Researcher: The target is the CRISPR-associated endoribonuclease Cas2 from Halobacteria: MVYVVAVYDVEADRTRLFLNFLRRYLTHVQNSVFEGEITDGDLEEVKGQLDSMLEPGESVIVYRMSSEQYVSRTVYGDDPTEDSQFL

The starting binder is a nanobody: QVQLQESGGGLEQPGGSLRLSCATSGVLSRFPAIGWYRQAPGKQRELVATFFGEVLIFYADFVEGRFTISRDNAKNTVYLQMNGLRPEDTAVYYCHAERFIKGRPETEEYWGQGTQVTVSS

Predicted starting complex, target first:
């Protein structure tokens, strides 16, 4: 289990898509912000699905909290130049 | 470009209080994260407290209820009220913010110049 915070910036007509998906794993806190504990397996599933859902110019940041209070951040976006290694 | 300006640091005695301010040139509600880090000499920079969005607040365990982060949206300013100061709180305190770049799948990080907090031993 890790504690995460997800914040997204997507097109206005697509916000419901991300809300409906992320609420299956995390708690909706406010507009475009989710948080909660998640297993490593579920986090990998969330990362994979976010990769397929995001359109160019949209982004999701996932902040992971460790027991050492370290905040790590990962930006998930559909940028061909940045993430083309997997596609 | 977003600019962050910290103020309010200084010299204090153990048990004392300071209030740090971080004035931003951007609108606070547009930051997915904004808050405070600190770095003591020879140590890694570490999170102290941060907002995620407007309402979710995270505090590092070492804060132990002594510090309170707050914000004033009208002034685009974030504060750190530091009470019960101890010598181990001596560090440079940095304001840190993240912002989505419009039209890009990227974010930018912004750091202030830092403000020194010194608590006498």
């Amino acid at each position: 289990m890790v504690y995460v915070v997800a914040v997204y910036d997507v097109e206005a007509d697509r916000t419901r898509l991300f809300l409906n998906f992320l609420r299956r794993y995390l708690t909706h806190v406010q507009n475009s912000v989710f948080e909660g504990e998640i297993t490593d397996g579920d986090l990998e599933e969330v990362k994979g699905q976010l990769d397929s859902m995001l359109e160019p110019g949209e982004s999701v940041i996932v902040y992971r909290m460790s027991s050492e209070q370290y905040v790590s951040r990962t930006v998930y976006g559909d940028d061909p130049t940045e993430d083309s290694q997997f596609l | 470009q977003v600019q962050l300006q910290e103020s309010g640091g200084g010299l204090e005695q153990p048990g004392g209080s300071l209030r740090l301010s971080c004035a931003t040139s951007g609108v606070l509600s547009r930051f997915p994260a904004i808050g405070w880090y600190r770095q003591a000499p020879g140590k890694q920079r570490e999170l102290v407290a941060t907002f995620f969005g407007e309402v979710l607040i995270f505090y590092a365990d070492f804060v132990e209820g002594r510090f309170t982060i707050s914000r004033d949206n009208a002034k685009n300013t974030v504060y750190l009220q530091m009470n019960g100061l101890r010598p181990e709180d001596t560090a440079v305190y940095y304001c840190h913010a993240e912002r989505f770049i419009k039209g890009r799948p990227e974010t930018e990080e912004y750091w202030g110049q830092g403000t020194q907090v010194t608590v006498s031993s």

Where do they meet?

Modeller: Mostly on the target's strands. Numbering sequentially along each chain, the binder's CDR1 covers target V7 and I61, while CDR2 meets target V5, Q30, Y63 and M65. CDR3 reaches from target V7 across to R73 and the loop around D79. The structures are models, and every effect on binding is calculated rather than measured.

Researcher: In CDR2, F52 rests on target V5, Y63 and M65. What does F52P do?

Modeller: It brings a large predicted loss, with no reliable pose. Proline probably leaves that hydrophobic patch uncovered and may distort the backbone.

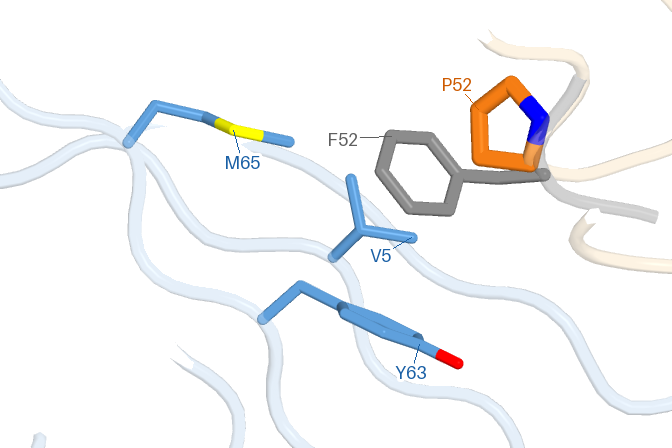
F52P is overlaid on the earlier pose, with the old side chain gray, the new one orange, and target V5, Y63 and M65 blue. These views use one predicted model apiece and draw its polar contacts as dashes; the description keeps to bonds found in a majority of the models.

Researcher: And L56I+E98Y? CDR2's L56 touches target V5 and E35, while CDR3's E98 hydrogen-bonds to target Y63 and forms a salt bridge with R73.

Modeller: Computed binding goes down, and the pose is uncertain. Losing the charge pair may matter, but either mutation could be responsible.

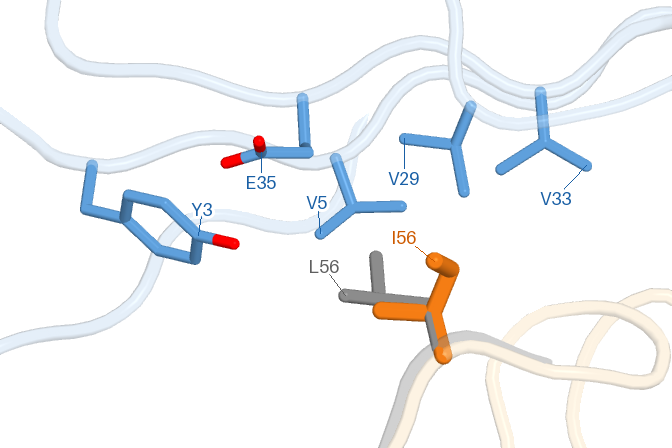
L56I is overlaid on the earlier pose near target V5, V29 and E35.

Researcher: In CDR3, P105 lies against target G77 and D79, and E109 pairs with target R73. What about P105G+E109Q?

Modeller: A predicted gain makes this the working design. Both new residues only graze the target, while binder E98 gains contact with target I61. Glycine may let the loop settle, though its effect isn't isolated.

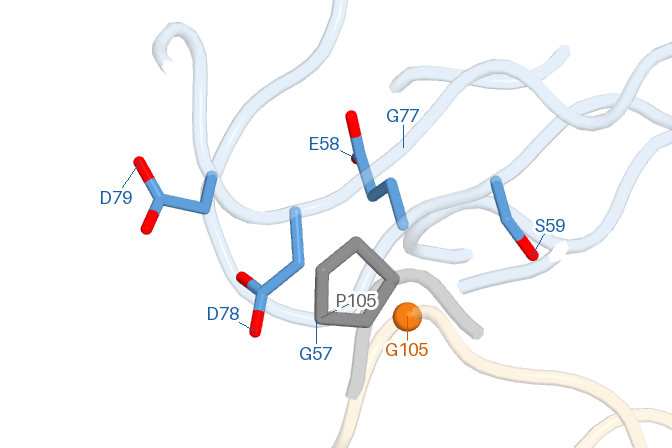
P105G is shown with target G57, S59, G77 and D79.

Researcher: P32 in CDR1 contacts target V7 and I61, and F58 in CDR2 covers target M65. How does P32M+F58E fare?

Modeller: Computed binding falls sharply, leaving no dependable pose. Methionine might crowd the strands, or glutamate might sit poorly against a nonpolar side chain.

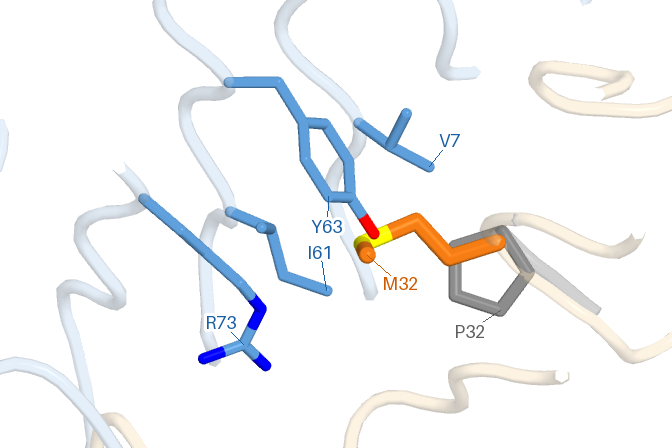
P32M is overlaid on the earlier pose near target V7, I61 and Y63.

Researcher: CDR2's G53 only brushes target Q30 and V33. What happens with G53N?

Modeller: There is a predicted loss. Asparagine contacts target V7 and V33, but the pose shifts, and binder E54 and V55 lose their backbone hydrogen bonds to target Q30. The added packing apparently fails to compensate.

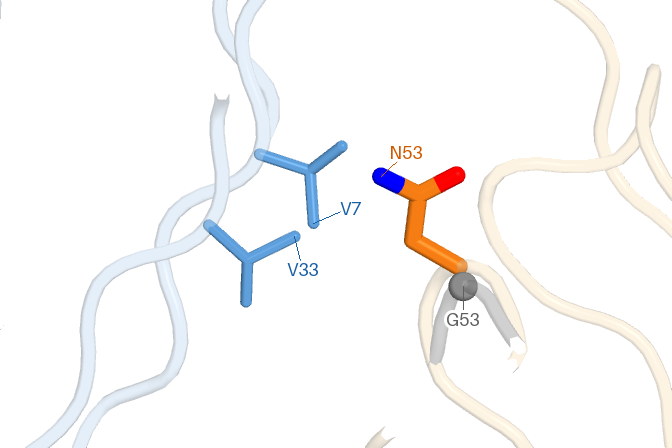
G53N appears beside target V7 and V33, with the old binder overlaid on the new pose.

Researcher: What about F58S alone, replacing the ring on target M65?

Modeller: Computed binding drops. Serine hardly reaches that methionine, the pose moves, and binder Y37 and E98 lose contact with target Y70 and I61, respectively. The ring likely helps seat the binder.

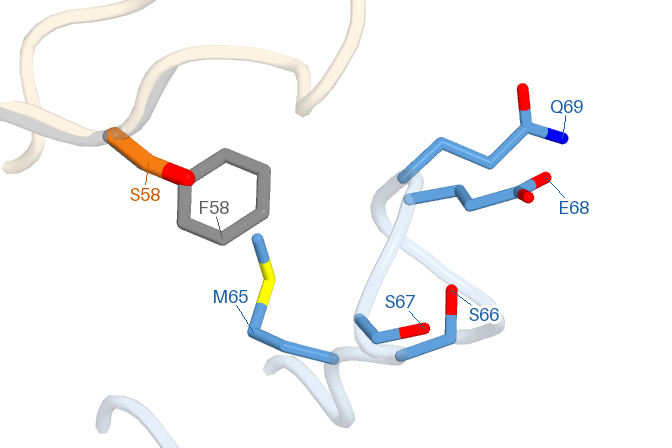
F58S is shown with target M65 through Q69.

Researcher: E106 in CDR3 has only a glancing contact with target S59. And E106R?

Modeller: Computed binding goes up, and the mutation joins the working design. Arginine forms a salt bridge with target D79, suggesting that a positive charge suits this acidic loop. Binder framework residues L47 and F62 also pick up target V71 and Q69, respectively, although binder Y37 leaves target Y70.

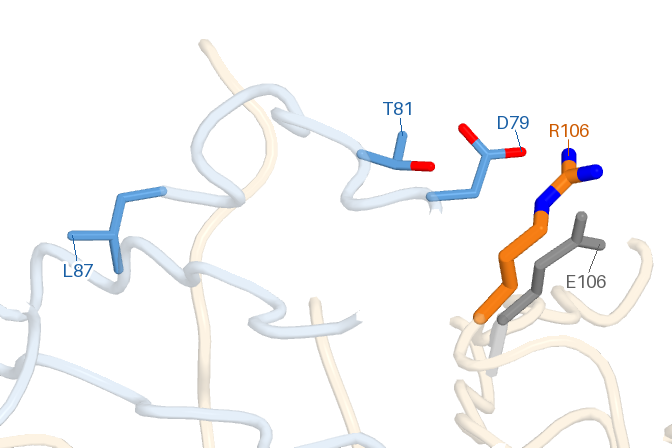
E106R is shown with target D79, T81 and L87.

Researcher: F100T+R106H changes that arginine along with CDR3's F100, which nestles among target V7, Y8, D9, S59 and I61. What follows?

Modeller: A large predicted loss, without a trustworthy pose. Threonine probably cannot fill the ring's space, and mostly neutral histidine is a weaker partner for aspartate.

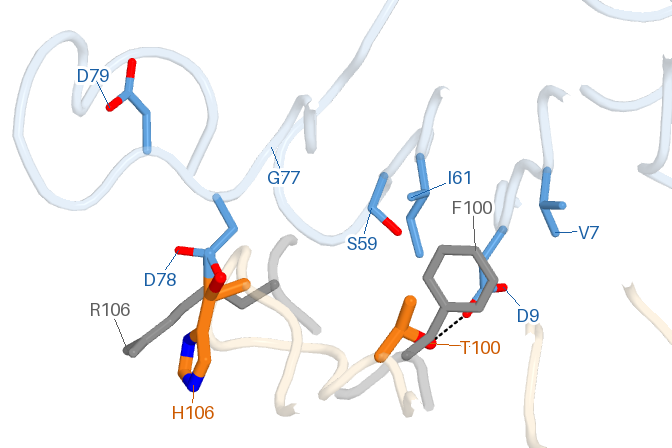
F100T+R106H is shown with target V7, D9, I61 and D79.

Researcher: And E54Y+F100T? CDR2's E54 makes a backbone hydrogen bond to target Q30.

Modeller: Computed binding goes far down, and the placement is again unclear. The shared F100T is the likely cause, though it never appears alone.

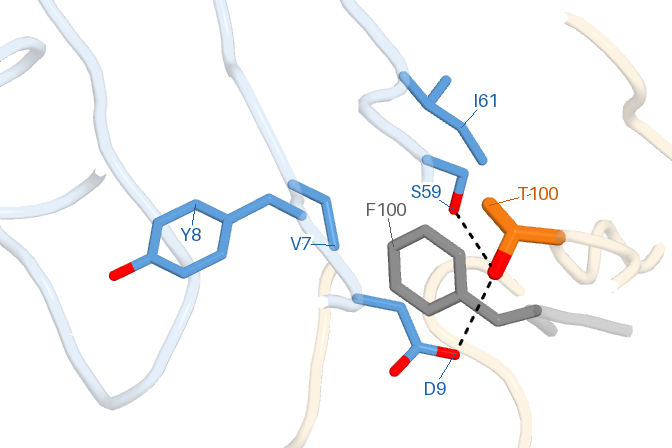
F100T is shown with target V7, Y8, D9, S59 and I61.

Researcher: A33 in CDR1 touches target Y63, and R104 in CDR3 now skims target G57 and D79. What does A33S+R104K give?

Modeller: It gives a predicted gain, and both mutations carry forward. Serine keeps the packing and adds a hydrogen bond to target Y63, while lysine scarcely meets target G57 and D78. The new bond is a plausible reason, but the two effects aren't separated.

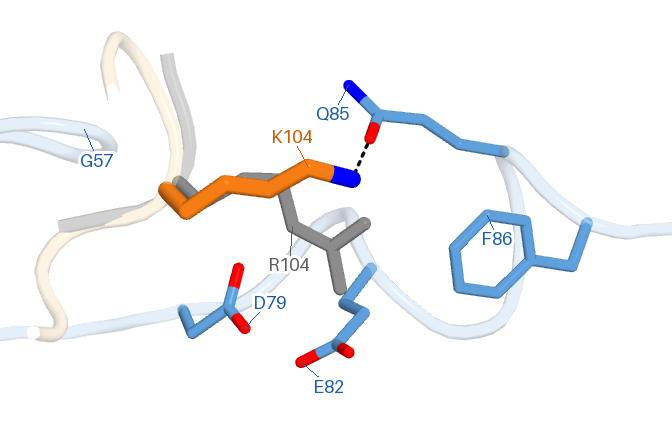
R104K is shown with target G57, D79 and E82.

Researcher: How about F52I+E98S? Binder F52 covers target V5, Y63 and M65, and binder E98 engages target I61, Y63 and R73.

Modeller: The predicted loss is large, and no convincing pose emerges. Removing both an aromatic ring and a salt bridge may strip too much from around target Y63.

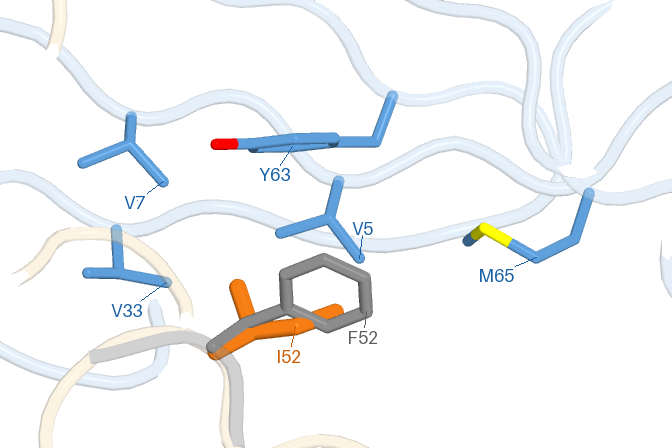
F52I is overlaid on the earlier pose near target V5, Y63 and M65.

Researcher: Binder K104 lies loosely by target G57 and D78, and binder R106 pairs with target D79. What about K104R+R106P?

Modeller: Computed binding declines. Both replacements make only faint contact, and binder L47 and F58 lose target V71 and Y3, respectively. The missing salt bridge may contribute, as may the reversal at 104.

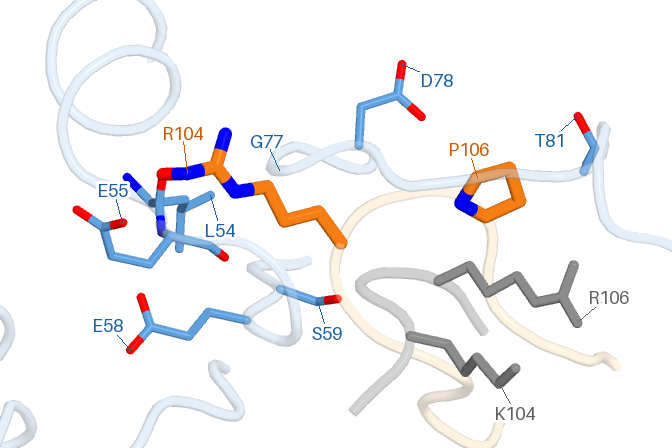
K104R+R106P appears near target L54, D78 and T81, with the old binder overlaid on the new pose.

Researcher: Binder S33 hydrogen-bonds to target Y63. What does S33T do?

Modeller: It produces a predicted loss. Threonine still touches the tyrosine but loses the bond, perhaps because its extra methyl turns the hydroxyl away. Binder F58 and Q109 also lose packing against target Y3 and R73, respectively.

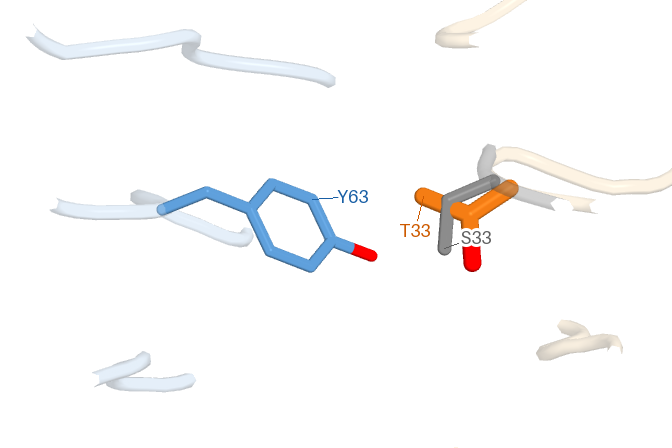
S33T is shown with target Y63.

Researcher: Back at binder G53, just beside target Q30 and V33, how does G53D fare?

Modeller: Computed binding goes down. Aspartate hydrogen-bonds to target N31 and contacts V33, but both backbone bonds to target Q30 disappear. Asparagine has the same cost, suggesting that this turn needs glycine's small size or flexibility.

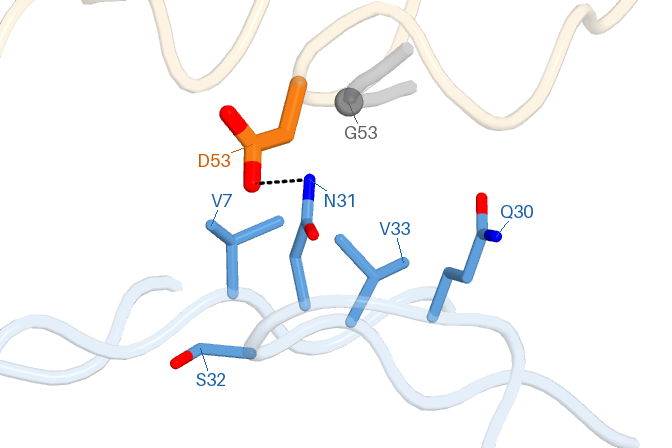
G53D is shown with target Q30, N31 and V33.

Researcher: And P32A+V55I? Binder P32 sits on target V7 and I61, while CDR2's V55 touches target Q30 and makes a backbone hydrogen bond to it.

Modeller: This variant shows a predicted gain and becomes the working design. Alanine keeps only target V7, while isoleucine preserves the bond and adds target V29. That extra hydrophobic reach may help, though neither mutation can be credited alone.

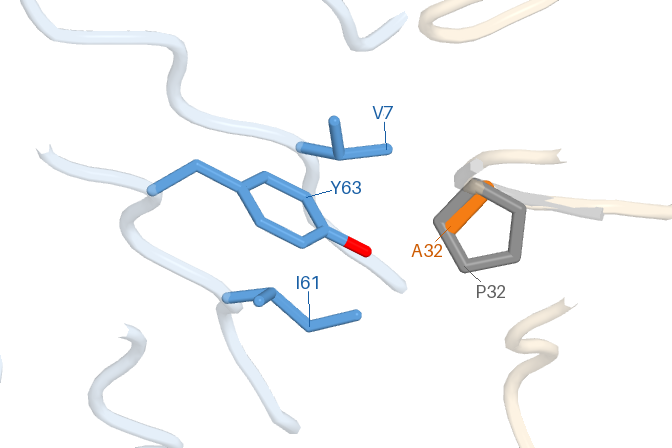
P32A is shown with target V7, I61 and Y63.

Researcher: Binder E54 has its backbone bond to target Q30, and binder F58 now covers target Y3 and M65. What about E54N+F58V?

Modeller: Computed binding falls steeply. Both replacements keep those contacts, so the local contacts don't explain it. The pose shifts, however, and binder G105 loses backbone hydrogen bonds to target G57 and D78, while binder Y37 leaves target F86. Those distant losses may contribute.

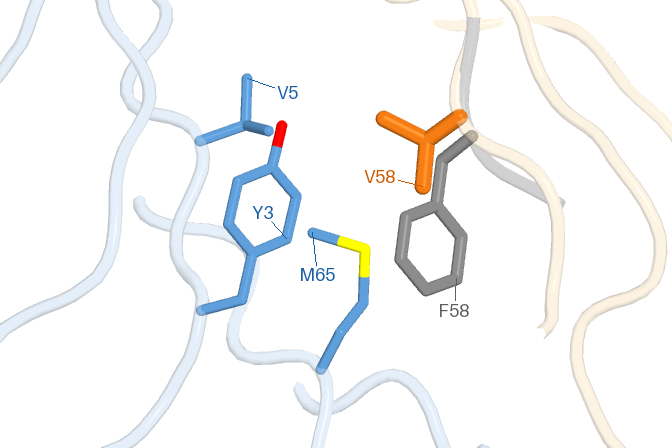
F58V is shown with target Y3, V5 and M65.

Researcher: Which design comes out best overall?

Modeller: The one carrying P32A+A33S+V55I+R104K+P105G+E106R+E109Q. It shows a large predicted gain over the start, with moderate confidence in the modelled interface.

Its sequence is: QVQLQESGGGLEQPGGSLRLSCATSGVLSRFASIGWYRQAPGKQRELVATFFGEILIFYADFVEGRFTISRDNAKNTVYLQMNGLRPEDTAVYYCHAERFIKGKGRTEQYWGQGTQVTVSS

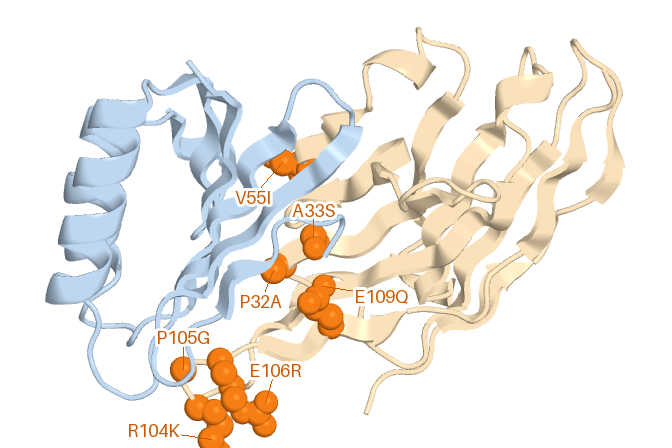
The final complex shows the target in pale blue and the binder in pale orange, with side chains that differ from the start as orange spheres.

Researcher: So what does this target want from a binder?

Modeller: The predictions favor aromatic rings at binder positions 52, 58 and probably 100, covering the nonpolar surface of the target's strands. Around target Y63, they favor binder S33 as a hydrogen-bond partner, and probably binder E98, which also pairs with target R73. Arginine at binder 106 suits the acidic loop at target D79, although the final model shows packing there without the salt bridge. Glycine at binder 53 preserves the neighboring backbone bonds to target Q30. Binder A32, I55 and G105 are favored too, on evidence from paired mutations only.

In the binder, the predictions argue against shrinking the aromatic rings, putting branched threonine at 33, or adding a side chain at 53 that gains contacts at the cost of backbone hydrogen bonds.